# Nanobody variants against Hypoxic response protein 1

Target, bacterial Hypoxic response protein 1: MDVKEIMTPNPEYLLATSTLSDAAKKMRELDTGFLPIGDRATDKLIGTITDRDIVICGLAAGKDLNTPVENVMHKGVFYCFENDDVRKASKYMRENQIRRLVVLNDDKKLTGVLSLGDIAVNCPEERIKGETLEEISKH

Starting nanobody (VHH): QLQLVESGGGLVQAGGSMRLSCAASGTISNYLVGWHRQAPGKQRELVAKIYFESIYYDDSVKGRFTISRDNTKNTVYLQMNSLKVEDTAVYYCAADENPGLPWNYWGQGTQVTVSS

Predicted structure:
Amino acid sequence: MDVKEIMTPNPEYLLATSTLSDAAKKMRELDTGFLPIGDRATDKLIGTITDRDIVICGLAAGKDLNTPVENVMHKGVFYCFENDDVRKASKYMRENQIRRLVVLNDDKKLTGVLSLGDIAVNCPEERIKGETLEEISKH
Amino acid sequence: QLQLVESGGGLVQAGGSMRLSCAASGTISNYLVGWHRQAPGKQRELVAKIYFESIYYDDSVKGRFTISRDNTKNTVYLQMNSLKVEDTAVYYCAADENPGLPWNYWGQGTQVTVSS
Repeated sequence: MDVKEIMTPNPEYLLATSTLSDAAKKMRELDTGFLPIGDRATDKLIGTITDRDIVICGLAAGKDLNTPVENVMHKGVFYCFENDDVRKASKYMRENQIRRLVVLNDDKKLTGVLSLGDIAVNCPEERIKGETLEEISKH
Repeated sequence: QLQLVESGGGLVQAGGSMRLSCAASGTISNYLVGWHRQAPGKQRELVAKIYFESIYYDDSVKGRFTISRDNTKNTVYLQMNSLKVEDTAVYYCAADENPGLPWNYWGQGTQVTVSS
């Protein structure tokens, strides 16, 4: 079973210079709490941001809504490839205590996001491991 | 600035084996590393890539080539077995820390020549 069969297809990312307000609006538009962040000058993904990051690391830390996402984001991107085996991707997530992977095609272009939820819903053989994943997810 | 240095190329008879090494100037344990090759008159093509446990091989080399990584030496290897004349090319190592279309770092290349 390939990652692309169960992932959430979504090629959208934010620019690093986008504001926290822009991030929140895009999250509402796409009905997501997670967005990759890219740098147009290098044509690379350079980080990720969650709705929790905006609240805890942004607003609670006294930053205003015009703050660029690059000042709040997690630097670096955890990722996998569309044609990776879902079990290998699941193992990578477990070993690194991460809930989401950015998904790339073979040309290294963003194509989607794989979440623990995607694995739990669509991967019956991961059900026993899914019980372990659900315990990790509570954190 | 990460630097990559390939070694291990040379002349080998068809059916033979050869191991290429790509030594990095720093830690590459979290990098995507790929071997590419460019045969005379052809475009550069990806041969194999490795990112943690994710491994890819081009169909032309599956079962004959093996990519591996030694993080303690910051080195990625390409073991090439059952070599064919059509494997003759300059082989390049490339690496990325962050995902995206261009590869960030390239080596200078090492020549592999397979004689019949």

The site combined an aromatic patch (target strand residues Tyr79 and Phe81, and helix residue Tyr92) with charged loops carrying target Asp43, Lys44, Asp106 and Lys108. The binder's CDR2 lay over the patch, while its CDR3 ran along the loops.

All structures and binding effects here were computed, and none was measured. Each step was compared with the reference, the best design up to that point. Numbering is sequential along each chain and follows no antibody scheme. Residues belong to the binder unless marked as the target's.

## The aromatic patch and its neighbouring lysines

Step 1 made the edit p.Tyr51Pro, which was predicted to weaken binding greatly. Tyr51 had rested against target Tyr79 and Phe81 and hydrogen-bonded to target Tyr92. The variant could not be placed reliably; proline probably both removed the ring packing and distorted CDR2.

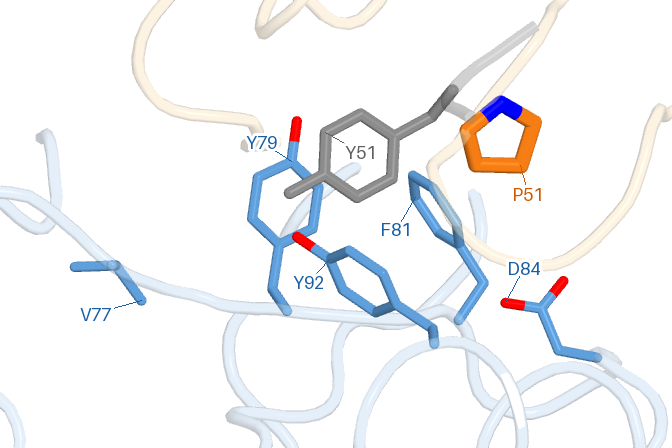
p.Tyr51Pro overlaid on the reference pose near target Tyr79, Phe81 and Tyr92, with the old side chain gray, the new one orange and target residues blue. Throughout, dashed lines are the polar contacts of just the one model drawn; some don't hold up in repeat predictions, and the text doesn't count them.

Step 2 assessed p.Leu32Ile + p.Asp96Trp; the modelled binder underperformed the reference. Leu32 in CDR1 had contacted target Phe81 and Lys108, and Asp96 had formed salt bridges with target Lys44 and Lys108. No dependable pose emerged. Losing the acid was a plausible cause, though neither edit was tested alone.

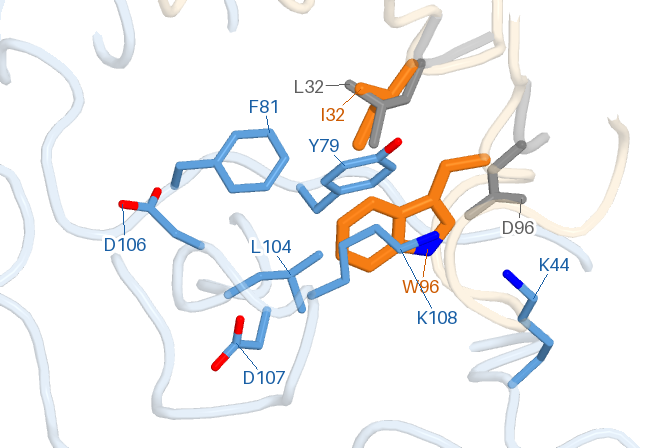
p.Leu32Ile + p.Asp96Trp overlaid on the reference pose near target Lys44, Phe81 and Lys108.

Step 3, p.Phe52Trp + p.Trp103Met, was predicted to bind far more loosely than the reference. Phe52 had leaned on target Tyr92, and Trp103 on target Lys108. With the variant's placement uncertain, crowding at 52 could not be distinguished from lost packing at 103.

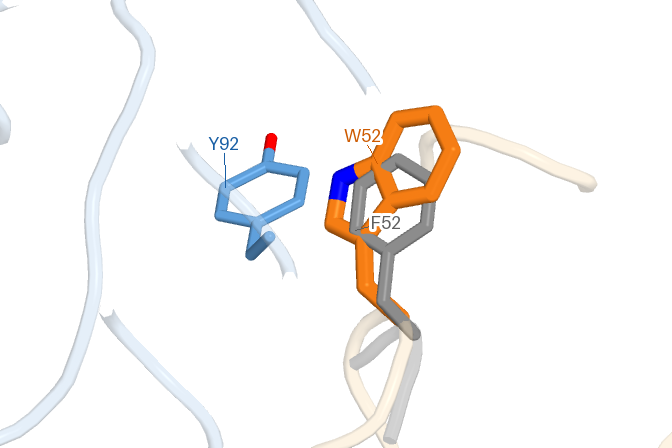
p.Phe52Trp overlaid on the reference pose beside target Tyr92.

In step 4, p.Tyr51Met + p.Pro99Val was highly detrimental to computed binding. Pro99 had made a backbone hydrogen bond with target Leu45 and nestled among target Leu45, Val77, Tyr79 and Leu104. No reliable pose remained, suggesting that hydrophobicity alone could not replace at least one of the two rings.

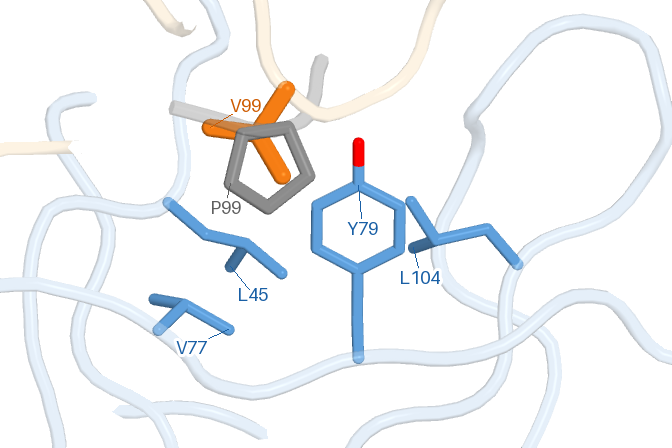
p.Pro99Val with target Leu45, Val77, Tyr79 and Leu104.

Step 5 introduced p.Phe52Leu + p.Asn98Trp, which sharply weakened predicted binding. Phe52 had met target Tyr92, and Asn98 had made a backbone hydrogen bond to target Lys44. The new contacts could not be established, but tryptophan may have been too bulky at 98.

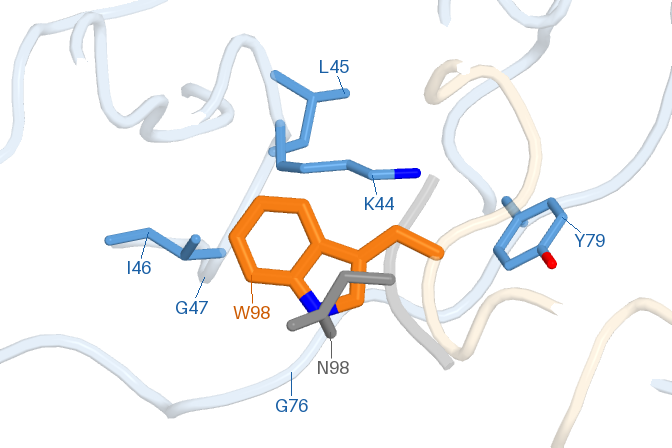
p.Asn98Trp overlaid on the reference pose near target Lys44, Leu45, Ile46 and Tyr79.

Step 6 assessed p.Tyr51Phe + p.Phe52Leu; the binder was predicted to outperform the reference and replaced it. Phe51 lost the hydrogen bond to target Tyr92 but stayed against target Tyr79 and Phe81. Leu52 still met target Tyr92, and Glu53 gained contact with target Lys88. The hydroxyl at 51 therefore seemed dispensable, and Trp98 became the likelier culprit in step 5.

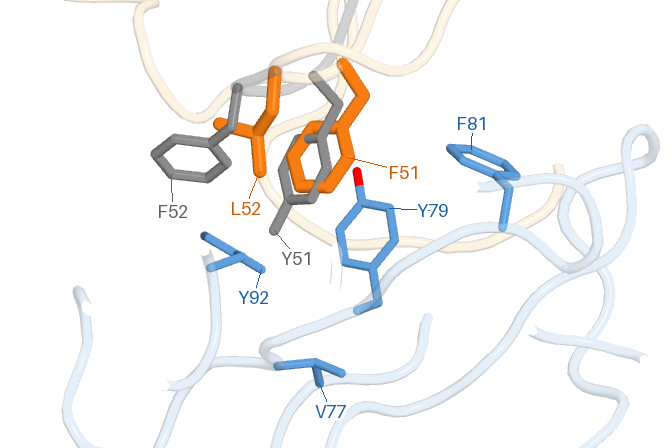
p.Tyr51Phe + p.Phe52Leu with target Tyr79, Phe81 and Tyr92.

Step 7, p.Leu52Phe + p.Asn104Asp, was modelled as tighter than the reference, and both edits were carried forward. The restored Phe52 contacted target Tyr92 and Glu95. Asn104 had only grazed target Lys44, whereas Asp104 formed a salt bridge with it. Phe51 also reached target Tyr92, while Pro102 left target Asp43. Fuller ring packing, the charge pair or both could have helped.

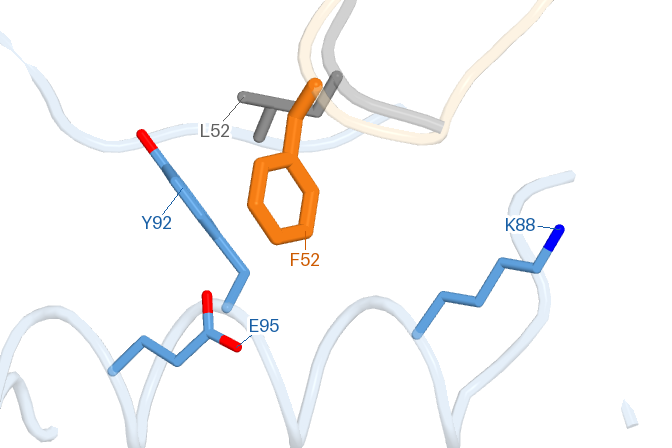
p.Leu52Phe with target Lys88, Tyr92 and Glu95.

In step 8, p.Phe51Arg + p.Asp104Thr was detrimental to predicted binding. Arg51 hydrogen-bonded to target Tyr79 and Tyr92 but packed against only the former. Thr104 scarcely reached target Lys44, and Pro102 lost its packing there. The new hydrogen bonds apparently did not repay the lost packing and salt bridge.

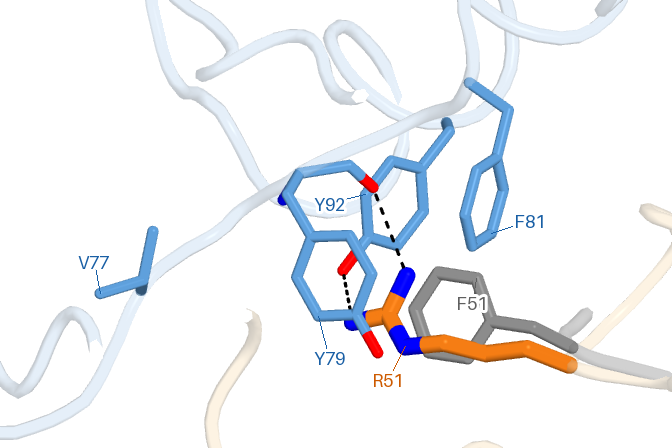
p.Phe51Arg with target Tyr79, Phe81 and Tyr92.

Step 9 introduced p.Phe51Tyr + p.Glu53Gly, which weakened computed binding. Tyr51 hydrogen-bonded to target Tyr92 and the backbone of target Tyr79, and CDR3 gained contacts with target Leu45 and Ile46. However, Gly53 gave up a salt bridge with target Lys91 and packing against target Lys88. Either that loss or the cost of burying a hydroxyl could explain the result.

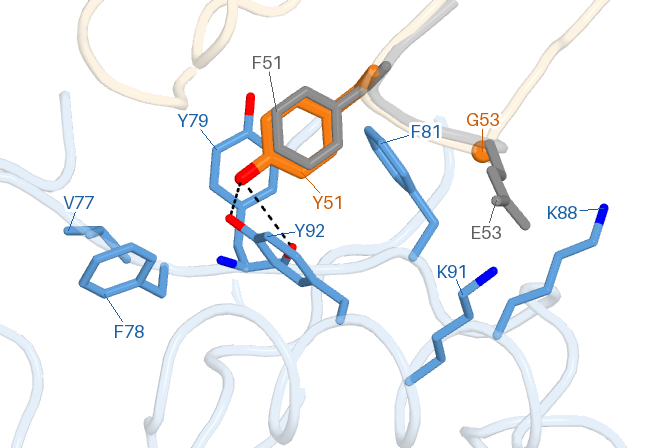
p.Phe51Tyr + p.Glu53Gly with target Tyr79, Phe81, Lys88, Lys91 and Tyr92.

## The target loops and the rim around target Phe81

Step 10 assessed p.Leu101Gly; the modelled binder outperformed the reference and took its place. Leu101 had lain against target Asp107, whereas the Gly101 backbone hydrogen-bonded to target Lys108 and the backbone of target Asp43. Gly100 switched its hydrogen bond from target Lys108 to target Lys44, against which Pro102 no longer packed. Removing a greasy side chain from charged surroundings may have helped.

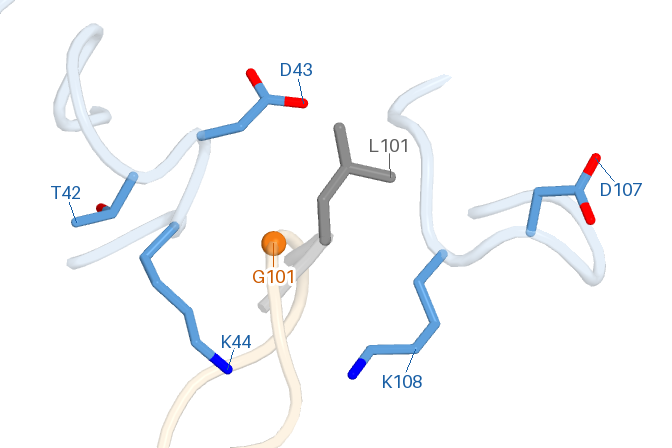
p.Leu101Gly with target Asp43, Lys44, Asp107 and Lys108.

Step 11, p.Leu32Tyr + p.Pro99Val, came out far looser than the reference in the prediction. Leu32 had touched target Phe81, and Pro99 had sat against target Val77 and Tyr79. As in step 4, a Val99 variant lacked a trustworthy pose, but the larger ring at 32 could also have interfered.

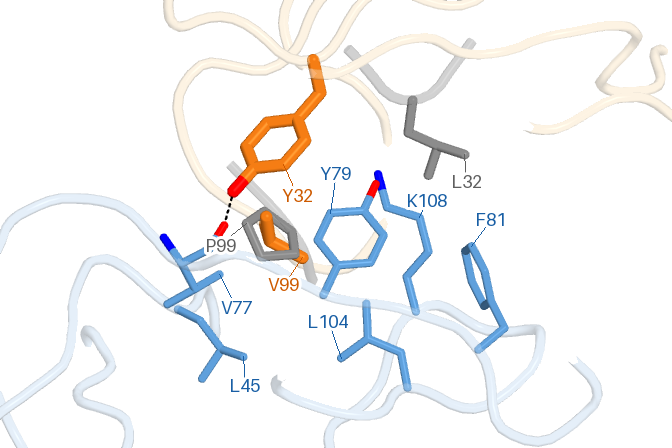
p.Leu32Tyr + p.Pro99Val with target Leu45, Val77, Tyr79 and Phe81.

In step 12, p.Lys49Leu was strongly detrimental to modelled binding. Lys49 had lain along target Phe81 and held target Asp106 through a salt bridge and a hydrogen bond to its backbone. Leu49 merely brushed target Phe81, and added Pro99 contacts with target Leu45 and Leu104 did not compensate. Lysine probably suited this spot by pairing a long nonpolar stem with a charged tip.

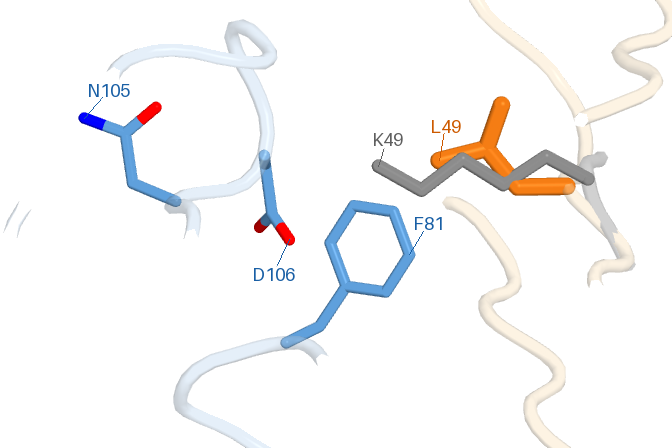
p.Lys49Leu with target Phe81, Asn105 and Asp106.

Step 13 introduced p.Leu32Arg + p.Gly101Asp, which greatly weakened predicted binding. Leu32 had contacted target Phe81, and Gly101 had linked target Asp43 and Lys108. No reliable pose was found. Repulsion between Arg32 and target Lys108, or between Asp101 and target Asp43, was a possible cause.

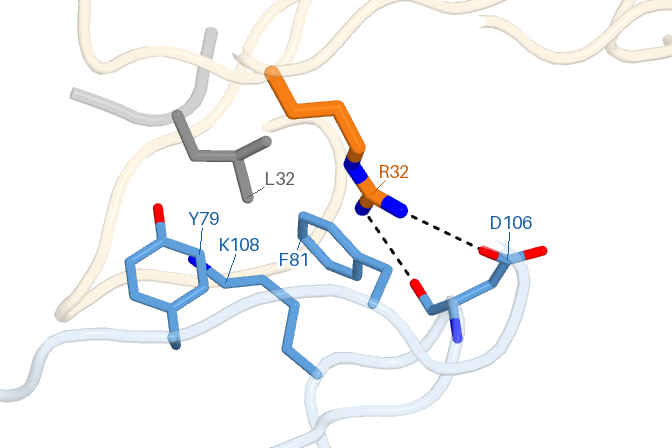
p.Leu32Arg with target Tyr79, Phe81, Asp106 and Lys108.

## Around the CDR3 tip

Step 14 assessed p.Gly100Tyr; the binder was predicted to perform much like the reference, which was retained. Tyr100 kept the backbone hydrogen bond to target Lys44 and packed widely, including against target Leu45, Tyr79 and Leu110. Asn98 gained hydrogen bonds, but Pro99 lost its bond to target Leu45 and its contact with target Val77, and Phe51 left target Tyr92. Gains and losses seemed to cancel.

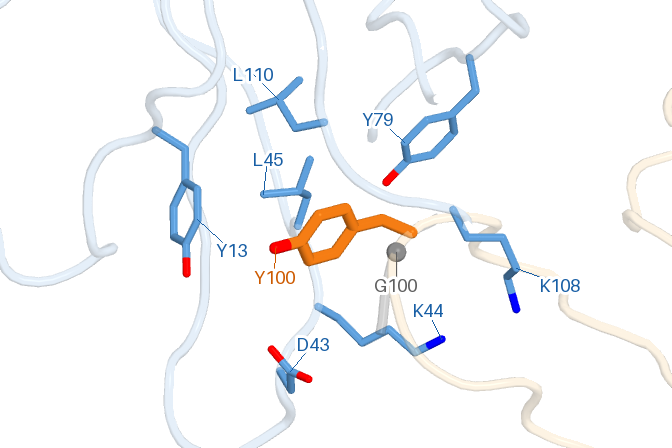
p.Gly100Tyr with target Asp43, Lys44, Leu45, Tyr79 and Leu110.

Step 15, p.Asn98Asp, was roughly indistinguishable from the reference in computed binding and was not kept. Asp98 preserved the backbone hydrogen bond to target Lys44 and added packing there, but no salt bridge. That lysine, already paired with Asp96 and Asp104, perhaps had little use for another acid.

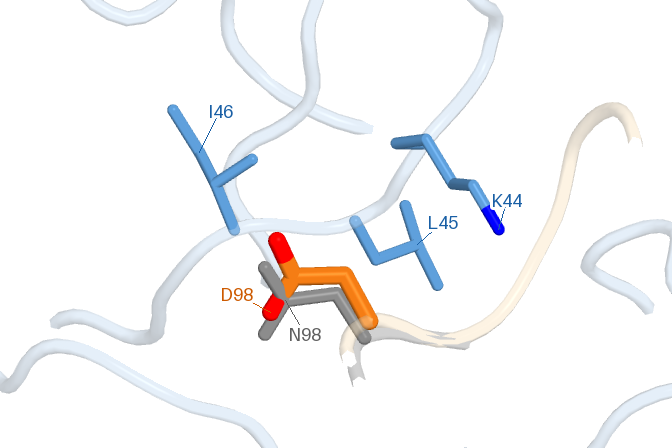
p.Asn98Asp with target Lys44, Leu45 and Ile46.

In step 16, p.Asp96Asn + p.Gly101Arg was severely detrimental to predicted binding. The edits removed the charge that paired with target Lys44 and Lys108 and added a positive one nearby. The variant had no dependable pose, so an electrostatic mismatch remained an inference, with neither edit isolated.

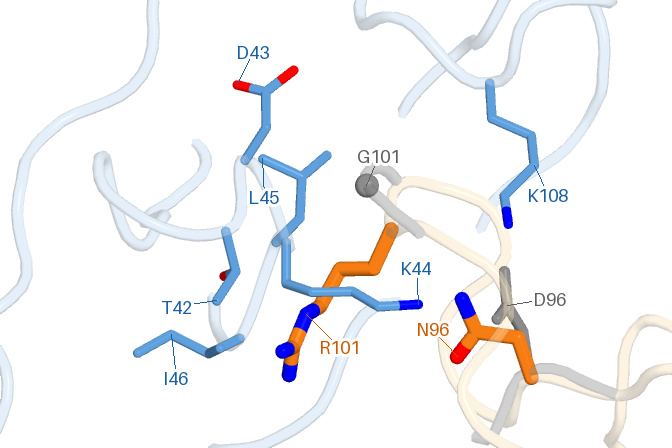
p.Asp96Asn + p.Gly101Arg overlaid on the reference pose near target Asp43, Lys44 and Lys108.

Step 17 introduced p.Tyr56Asp + p.Pro99Gln, which weakened modelled binding by a wide margin. Tyr56 had rested on target Asp106, which might repel an aspartate, and polar glutamine replaced the proline beside target Val77 and Tyr79. The variant could not be positioned with confidence, and either edit could have been responsible.

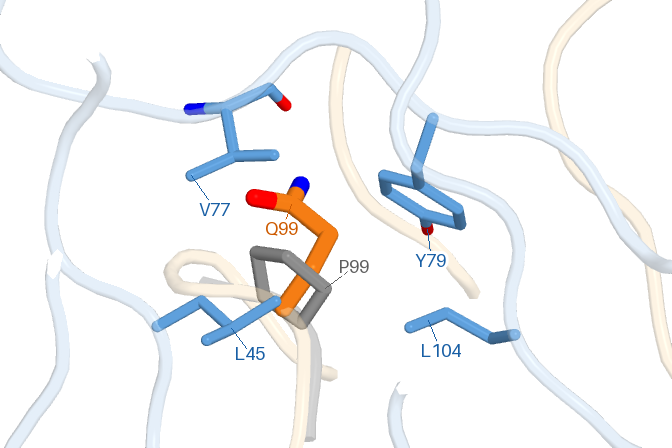
p.Pro99Gln with target Leu45, Val77, Tyr79 and Leu104.

Step 18 assessed p.Gly101Gln; the modelled binder performed about like the reference, which stayed. Gln101 lost the backbone bond to target Asp43, kept the one to target Lys108 and touched target Lys109, while Gly100 returned to bonding target Lys108. This suggested that step 10 owed more to removing leucine than to anything unique to glycine.

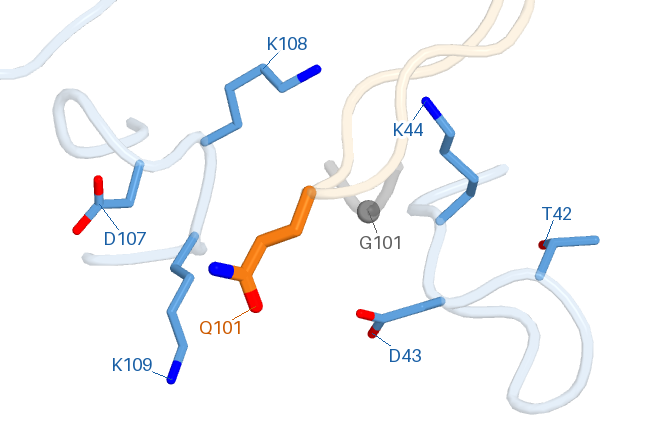
p.Gly101Gln with target Asp43, Asp107, Lys108 and Lys109.

## The whole interface

The best design was the reference set in step 10, carrying p.Tyr51Phe + p.Leu101Gly + p.Asn104Asp. It ranked far above the start in predicted binding, and its interface was modelled with moderate confidence.

Final nanobody: QLQLVESGGGLVQAGGSMRLSCAASGTISNYLVGWHRQAPGKQRELVAKIFFESIYYDDSVKGRFTISRDNTKNTVYLQMNSLKVEDTAVYYCAADENPGGPWDYWGQGTQVTVSS

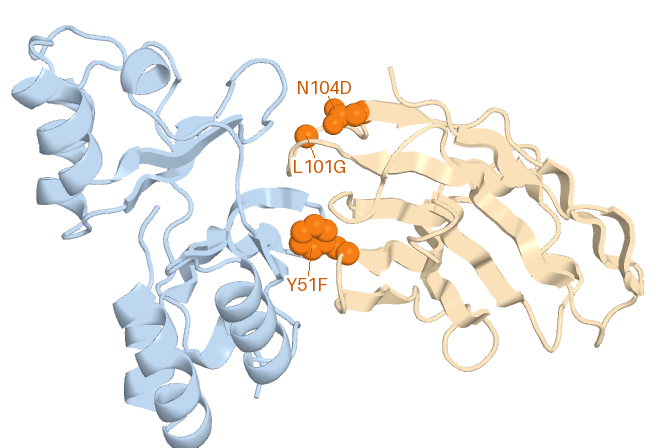
The final complex, with the target pale blue, the binder pale orange and the side chains that differ from the start as orange spheres.

In CDR2, the predictions favored Phe51 against target Tyr79, Phe81 and Tyr92, beside a hydrophobic residue at 52, which was phenylalanine in the best design. They also favored a long, positive Lys49 reaching target Asp106. On the evidence of paired edits only, they favored acids facing the target's lysines (Glu53 for target Lys91, Asp96 for target Lys44 and Lys108, and Asp104 for target Lys44), along with keeping Leu32 and Pro99 for packing.

At the CDR3 tip, glycine or glutamine was preferred to leucine at 101, while Asp98 and Tyr100 were tolerated without benefit. The predictions argued most directly against proline at 51 and leucine at 49. They also disfavored combinations that replaced Asp96 or Pro99, removed the aromatic ring at 51, put tryptophan at 52 or 98, or placed a charge at 101.